Engineer: The target is the toxin ParE1/3/4 from Hyphomicrobiales, possibly just one domain of it, and the binder is a nanobody.

Target sequence: MRHIRWSTAAEADFDEIITFIAAANHVAAEKIEQLIEDRVDRLRDFPNLGRIGKPENTRELLIIGTPYFAVYILDSDPLVLRILHGAQRWPPTDPE

Starting nanobody: EVQLVESGGGLVQAGGSLRLSCVASGITISNDVLAWYRQPPGNERDWVATIIGGFTMYADSVKGRFTVSRDNAKNTLYLQMNSLEPEDTATYYCWDLDDEIWGQGTLVTVSS

Numbering runs sequentially along each chain, without an antibody scheme. Where is the site?

Analyst: It spans a helical face of the target, including I21, A24, A28, K31, I32 and L35, the loop residue N25, and a loop from I64 to P67. The nanobody's CDRs cover the helical face, while its Y37, W47, T50 and M57 meet that loop. Every structure and outcome here is computed, with nothing measured in a lab.

Engineer: Substitutions are in the nanobody, and the parent is the best design so far. Could T50S+F55W cost the binder some of its grip?

Analyst: Yes, the predicted grip loosens. In the parent's CDR2, T50 hydrogen-bonds to the backbone of target G65, and F55 rests against target I21, A24, N25 and A28. The mutant cannot be placed reliably, and either the lost methyl or the larger ring could be responsible.

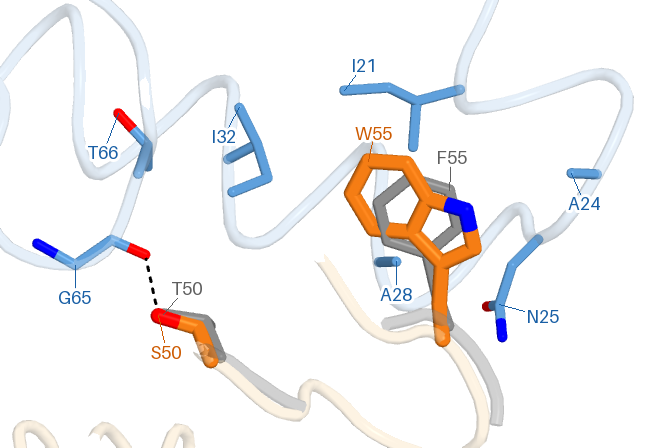
T50S+F55W near target I21, A24, A28 and G65, with old side chains gray, new ones orange and target residues blue. Dashes in these pictures mark polar contacts in a single prediction; the discussion ignores those that don't recur across predictions.

Engineer: After F55V alone, how well does it bind?

Analyst: Probably less well than before. Its position on the target is uncertain, but valine is likely too short to cover the mostly nonpolar patch under the phenyl ring.

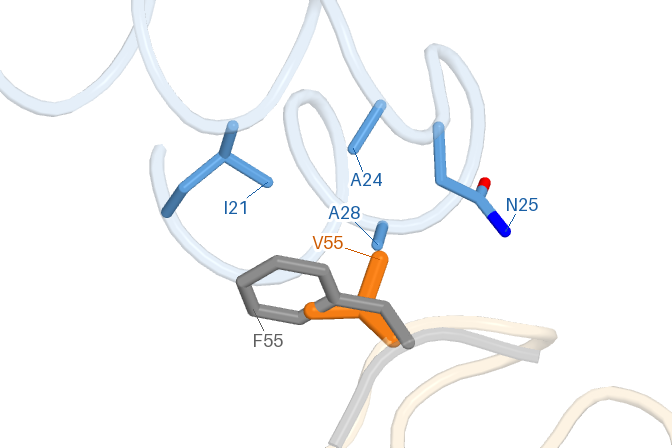
F55V laid onto the parent's pose, beside target I21, A24, N25 and A28.

Engineer: Good or bad for binding: N31D?

Analyst: Neither, by prediction. This CDR1 residue hydrogen-bonds to target K31 through backbone both before and after, which may be why its side chain matters little. Framework E44 gains a salt bridge to target R51 without evident benefit. The parent stays.

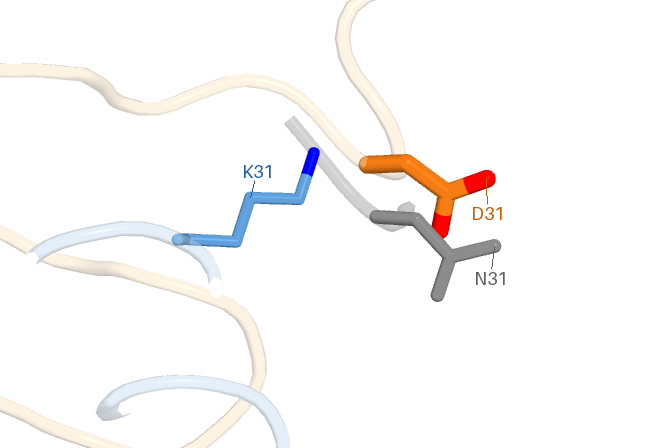
N31D beside target K31.

Engineer: Could T50H+F55G weaken the hold?

Analyst: Yes, the modelled hold weakens greatly, and no dependable arrangement emerges. Glycine removes the ring altogether, while histidine may crowd target G65. Their effects cannot be separated.

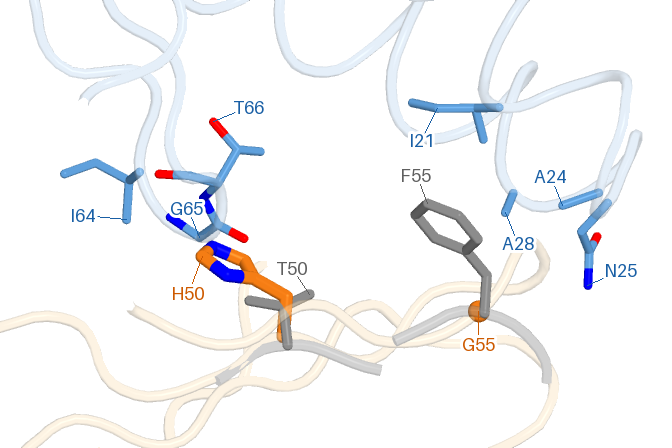
T50H+F55G overlaid on the parent's pose, near target I21, A28, I64 and G65.

Engineer: How does it bind after I52L+F55L?

Analyst: Probably far less well. The parent's I52, in CDR2, nestles against target A28, K31 and I32. Both replacements stay hydrophobic, yet the mutant finds no clear seat, suggesting that shape matters as well as greasiness.

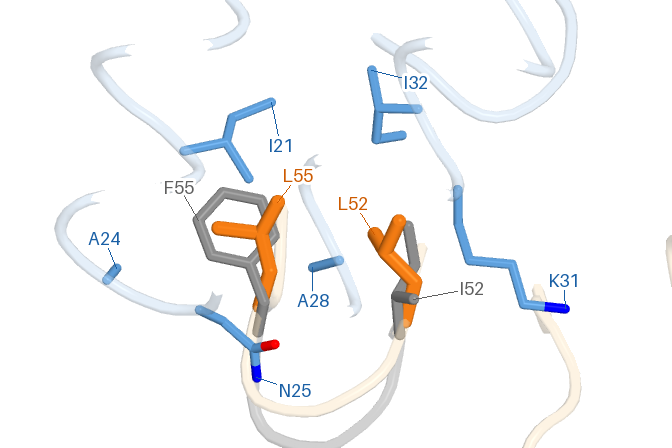
I52L+F55L on the parent's pose, with target I21, A28, K31 and I32.

Engineer: Is G54K good or bad?

Analyst: Bad, the prediction says. G54 in CDR2 only grazes target N25, and the mutant's placement is doubtful, so contacts explain little. The loop may need glycine's backbone freedom.

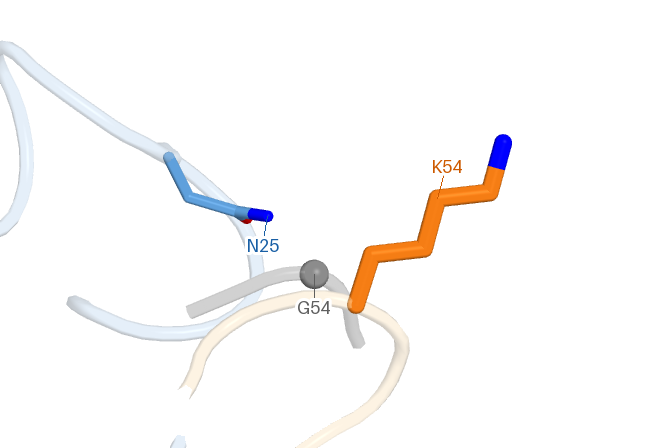
G54K beside target N25.

Engineer: Could I52W+M57Y cost some grip?

Analyst: Yes, a great deal of predicted grip. Bulky aromatics replace I52 against the helix and the flexible M57 against target T66 and P67. Crowding at either spot is plausible, though there is no trustworthy complex to inspect.

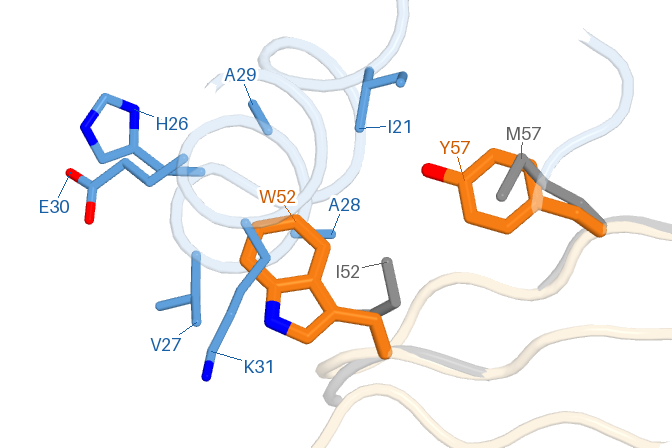
I52W+M57Y overlaid on the parent's pose, near target I21, V27, A28 and K31.

Engineer: And after D98Q?

Analyst: It probably binds far better, and this mutant becomes the parent. D98 in CDR3 forms a salt bridge with target K31, whereas Q98 has no lasting contact. Elsewhere, the binder's E100 pairs with target R42, E44 pairs with R51, and W102 meets I64. Releasing K31 may let the nanobody settle more favorably. The E44 bridge also appears with N31D, so it is unlikely to explain the gain alone.

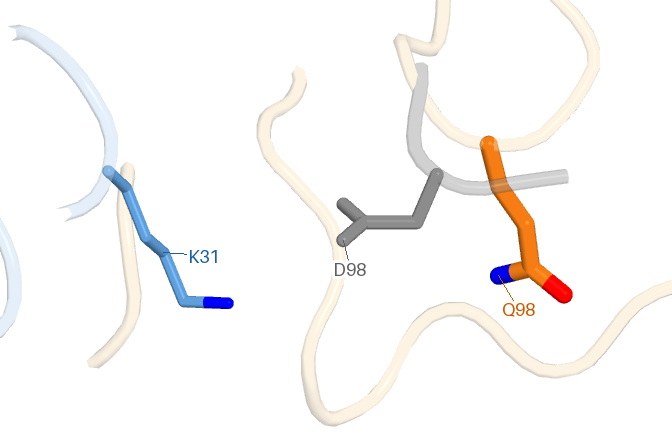
D98Q beside target K31.

Engineer: Good or bad: V33I?

Analyst: Neither, as computed. V33 in CDR1 leans on target K31, and the longer isoleucine also reaches L35. That extra contact brings no clear gain, so it is not carried forward.

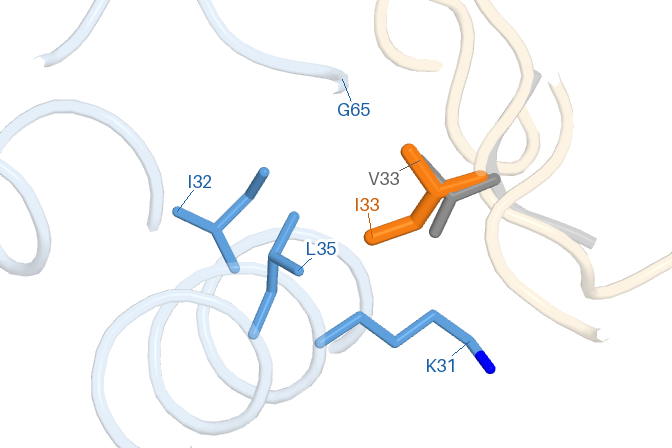
V33I with target K31, I32, L35 and G65.

Engineer: Could W95Y loosen the grip?

Analyst: Yes, the expected grip loosens sharply. W95 in CDR3 covers target I64 and G65, but tyrosine keeps only I64. The E100 bridge to R42 and the W102 contact with I64 disappear. The binder's L97 picks up I64 and G65, and M57 touches T66, apparently without compensating. The broad indole seems to support the surrounding interface.

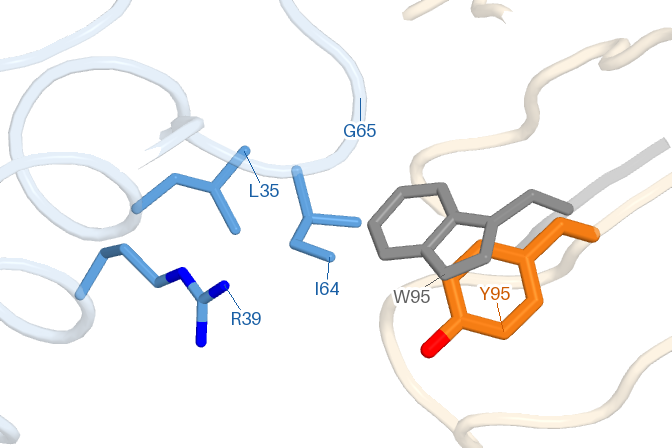
W95Y with target L35, R39, I64 and G65.

Engineer: How well does it bind with F55Q+W95L?

Analyst: Probably much less well. The aromatic rings over target I21 and I64 both go, one for a polar chain and one for a smaller aliphatic chain. The docking is unresolved, but both patches likely lose cover.

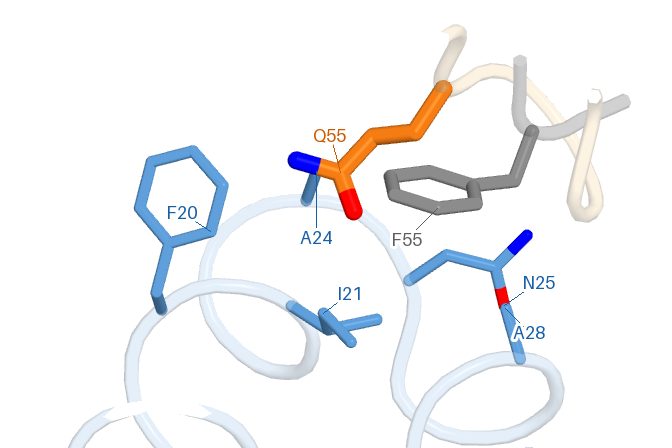
F55Q, from F55Q+W95L, near target F20, I21, A24, N25 and A28.

Engineer: Is I52V+G53D good or bad?

Analyst: Good, by prediction, and it is the new parent. V52 keeps isoleucine's contacts with target A28, K31 and I32. Where G53 makes no steady contact, D53 hydrogen-bonds to target N25, including through backbone, and touches V27, although the binder's V33 eases off K31. An aspartate suits asparagine's amide and may secure this edge of CDR2, but neither substitution is tested alone.

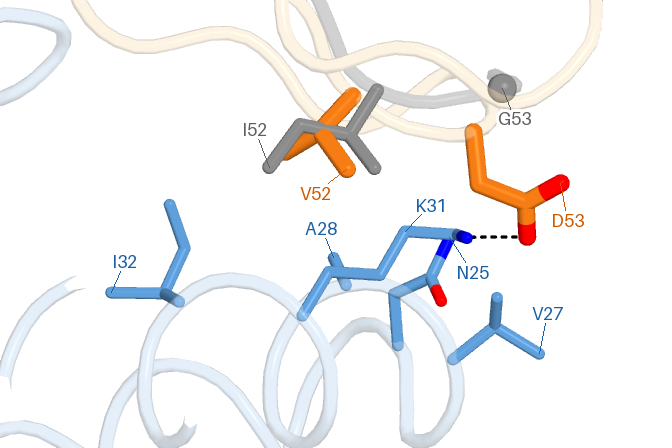
I52V+G53D with target N25, V27, A28, K31 and I32.

Engineer: Could T50N+W95L cost some hold?

Analyst: Yes, the modelled hold drops steeply. N50 preserves the hydrogen bond to the backbone of target G65. L95 keeps I64 but loses G65, while the binder's L97 gains contact with I64. The resemblance to W95Y points toward the missing tryptophan, though N50 may contribute.

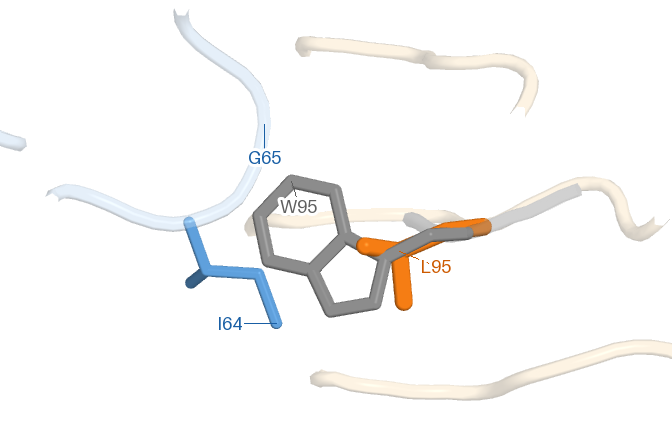
W95L, from T50N+W95L, beside target I64 and G65.

Engineer: After D53N+F55K, how does it bind?

Analyst: Probably far less well, with no settled orientation. Asparagine might still hydrogen-bond to target N25, but lysine brings a charge to the mostly nonpolar patch under F55. That is a plausible cause, though not an isolated one.

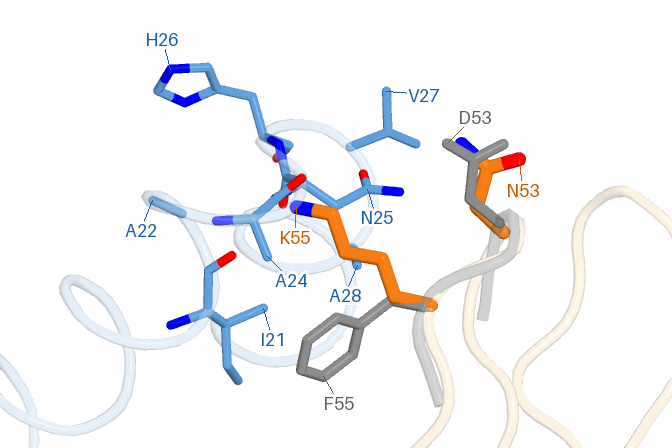
D53N+F55K laid onto the parent's pose, near target I21, A24, N25, V27 and A28.

Engineer: Good or bad: V52T+F55Q?

Analyst: Very bad, as predicted. Threonine has roughly valine's shape but adds a hydroxyl, and glutamine replaces the ring with an amide. The binding geometry is unclear, but polar groups probably suit target I21, A28 and I32 poorly.

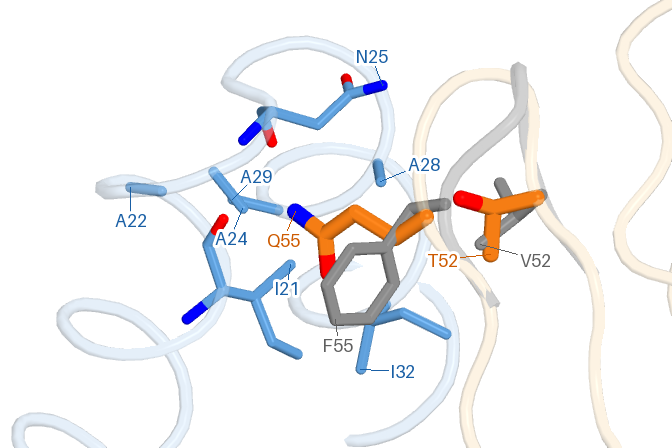
V52T+F55Q on the parent's pose, near target I21, A24, A28 and I32.

Engineer: Could N31D cost any grip on the current parent?

Analyst: No, the predicted grip stays about as before. The backbone hydrogen bond to target K31 persists, and the added negative charge again brings no clear benefit. N31 stays.

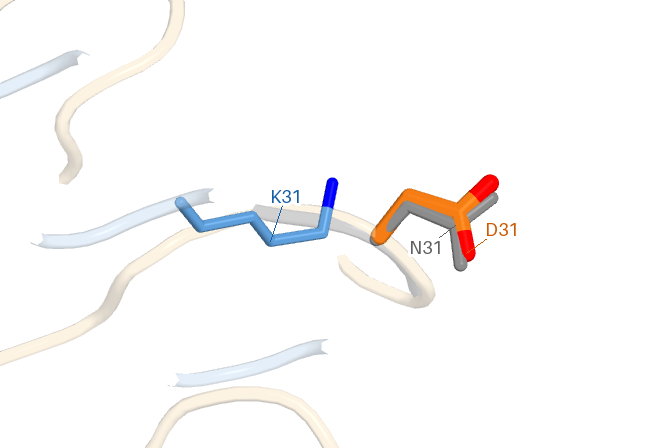
N31D next to target K31.

Engineer: How well does it bind after V52Y+F55P?

Analyst: Probably far less well. Tyrosine may be too large for valine's place against target A28, K31 and I32, while proline removes the aromatic surface and constrains the loop. Without a credible docked structure, both remain guesses.

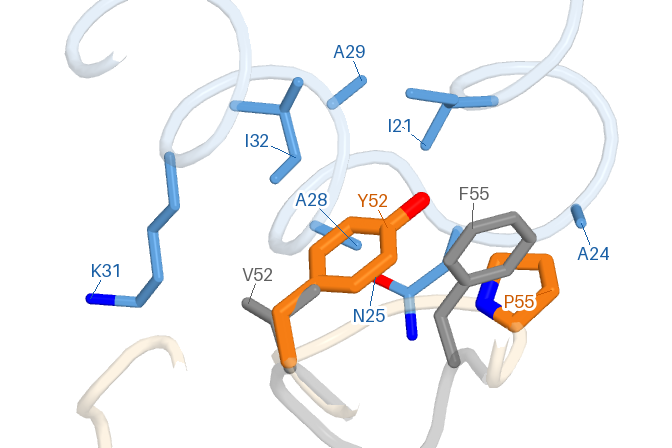
V52Y+F55P overlaid on the parent's pose, near target I21, A28, K31 and I32.

Engineer: Is V52I+F55W good or bad?

Analyst: Bad, according to the prediction. I52 touches the same residues as valine, and the binder's V33 regains target K31. W55 keeps target I21, N25 and A28 but loses A24, and D53 loses its hydrogen bonds to N25. The added bulk may shift CDR2 away from its best fit.

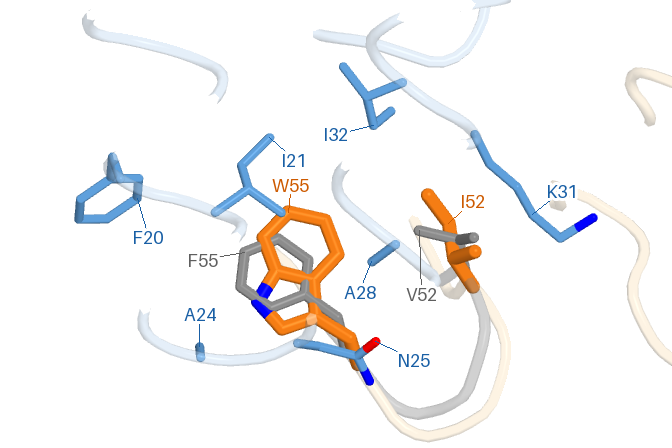
V52I+F55W with target I21, A24, N25, A28, K31 and I32.

Engineer: Could V33I+L97S cost some grip?

Analyst: No, the predicted grip tightens, and both substitutions are kept. V33 only brushes the target in this parent, whereas I33 sits firmly against K31, I32 and L35. In CDR3, S97 gives up leucine's contact with target L35, but W95 now reaches that residue, and the binder's A35 meets G65. V33I alone is neutral in an earlier parent, so the smaller serine may make room for this repacking, though the credit cannot be divided.

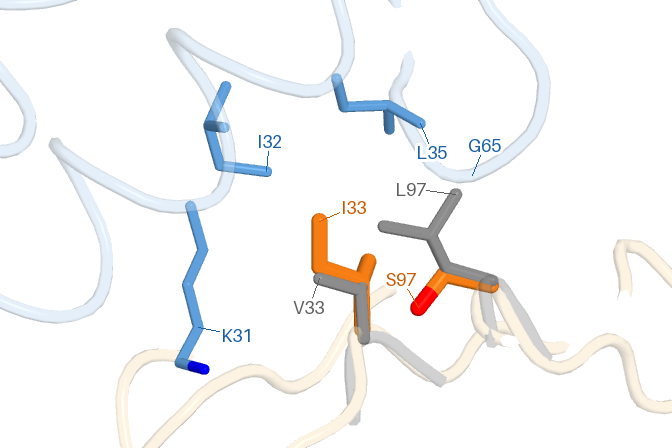
V33I+L97S with target K31, I32, L35 and G65.

Engineer: Which design is best overall?

Analyst: That one, carrying V33I+I52V+G53D+L97S+D98Q. It is predicted to bind far better than the start, with a confidently modelled interface.

Final nanobody: EVQLVESGGGLVQAGGSLRLSCVASGITISNDILAWYRQPPGNERDWVATIVDGFTMYADSVKGRFTVSRDNAKNTLYLQMNSLEPEDTATYYCWDSQDEIWGQGTLVTVSS

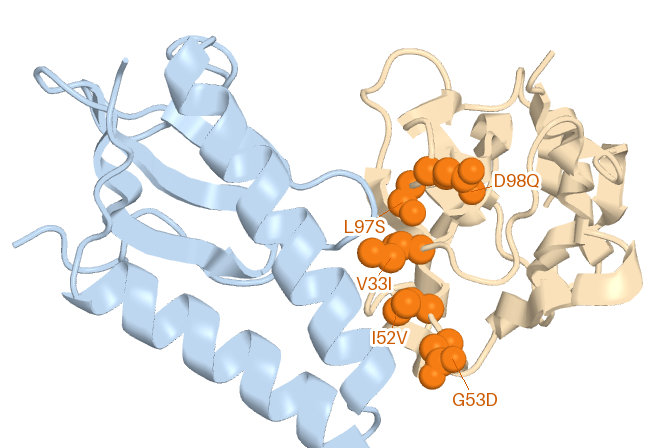
The final complex, with the target pale blue, the binder pale orange and side chains that differ from the start as orange spheres.

Engineer: So what does this target want from a binder?

Analyst: The predictions favor closely fitted hydrophobic side chains with polar contacts around them. The binder's F55 covers target I21, A24, N25 and A28, and W95 spans L35, I64 and G65. Every mutant replacing either ring fares worse, though most carry a second substitution. Between them, compact branched residues, V52 and I33, suit the helix around K31 and I32.

Around that core, the favored design has D53 bonding to target N25, Y37 and T50 bonding to the G65 backbone, W47 and M57 against P67, and W102 against I64. The acidic E44 and E100 pair with target R51 and R42. Position 31 accepts asparagine or aspartate, and serine at 97 works alongside I33.

The predictions argue against lysine in place of G54 and, less directly, against bulky or polar residues at 52. They also prefer glutamine to aspartate at 98, even though that gives up a salt bridge to target K31.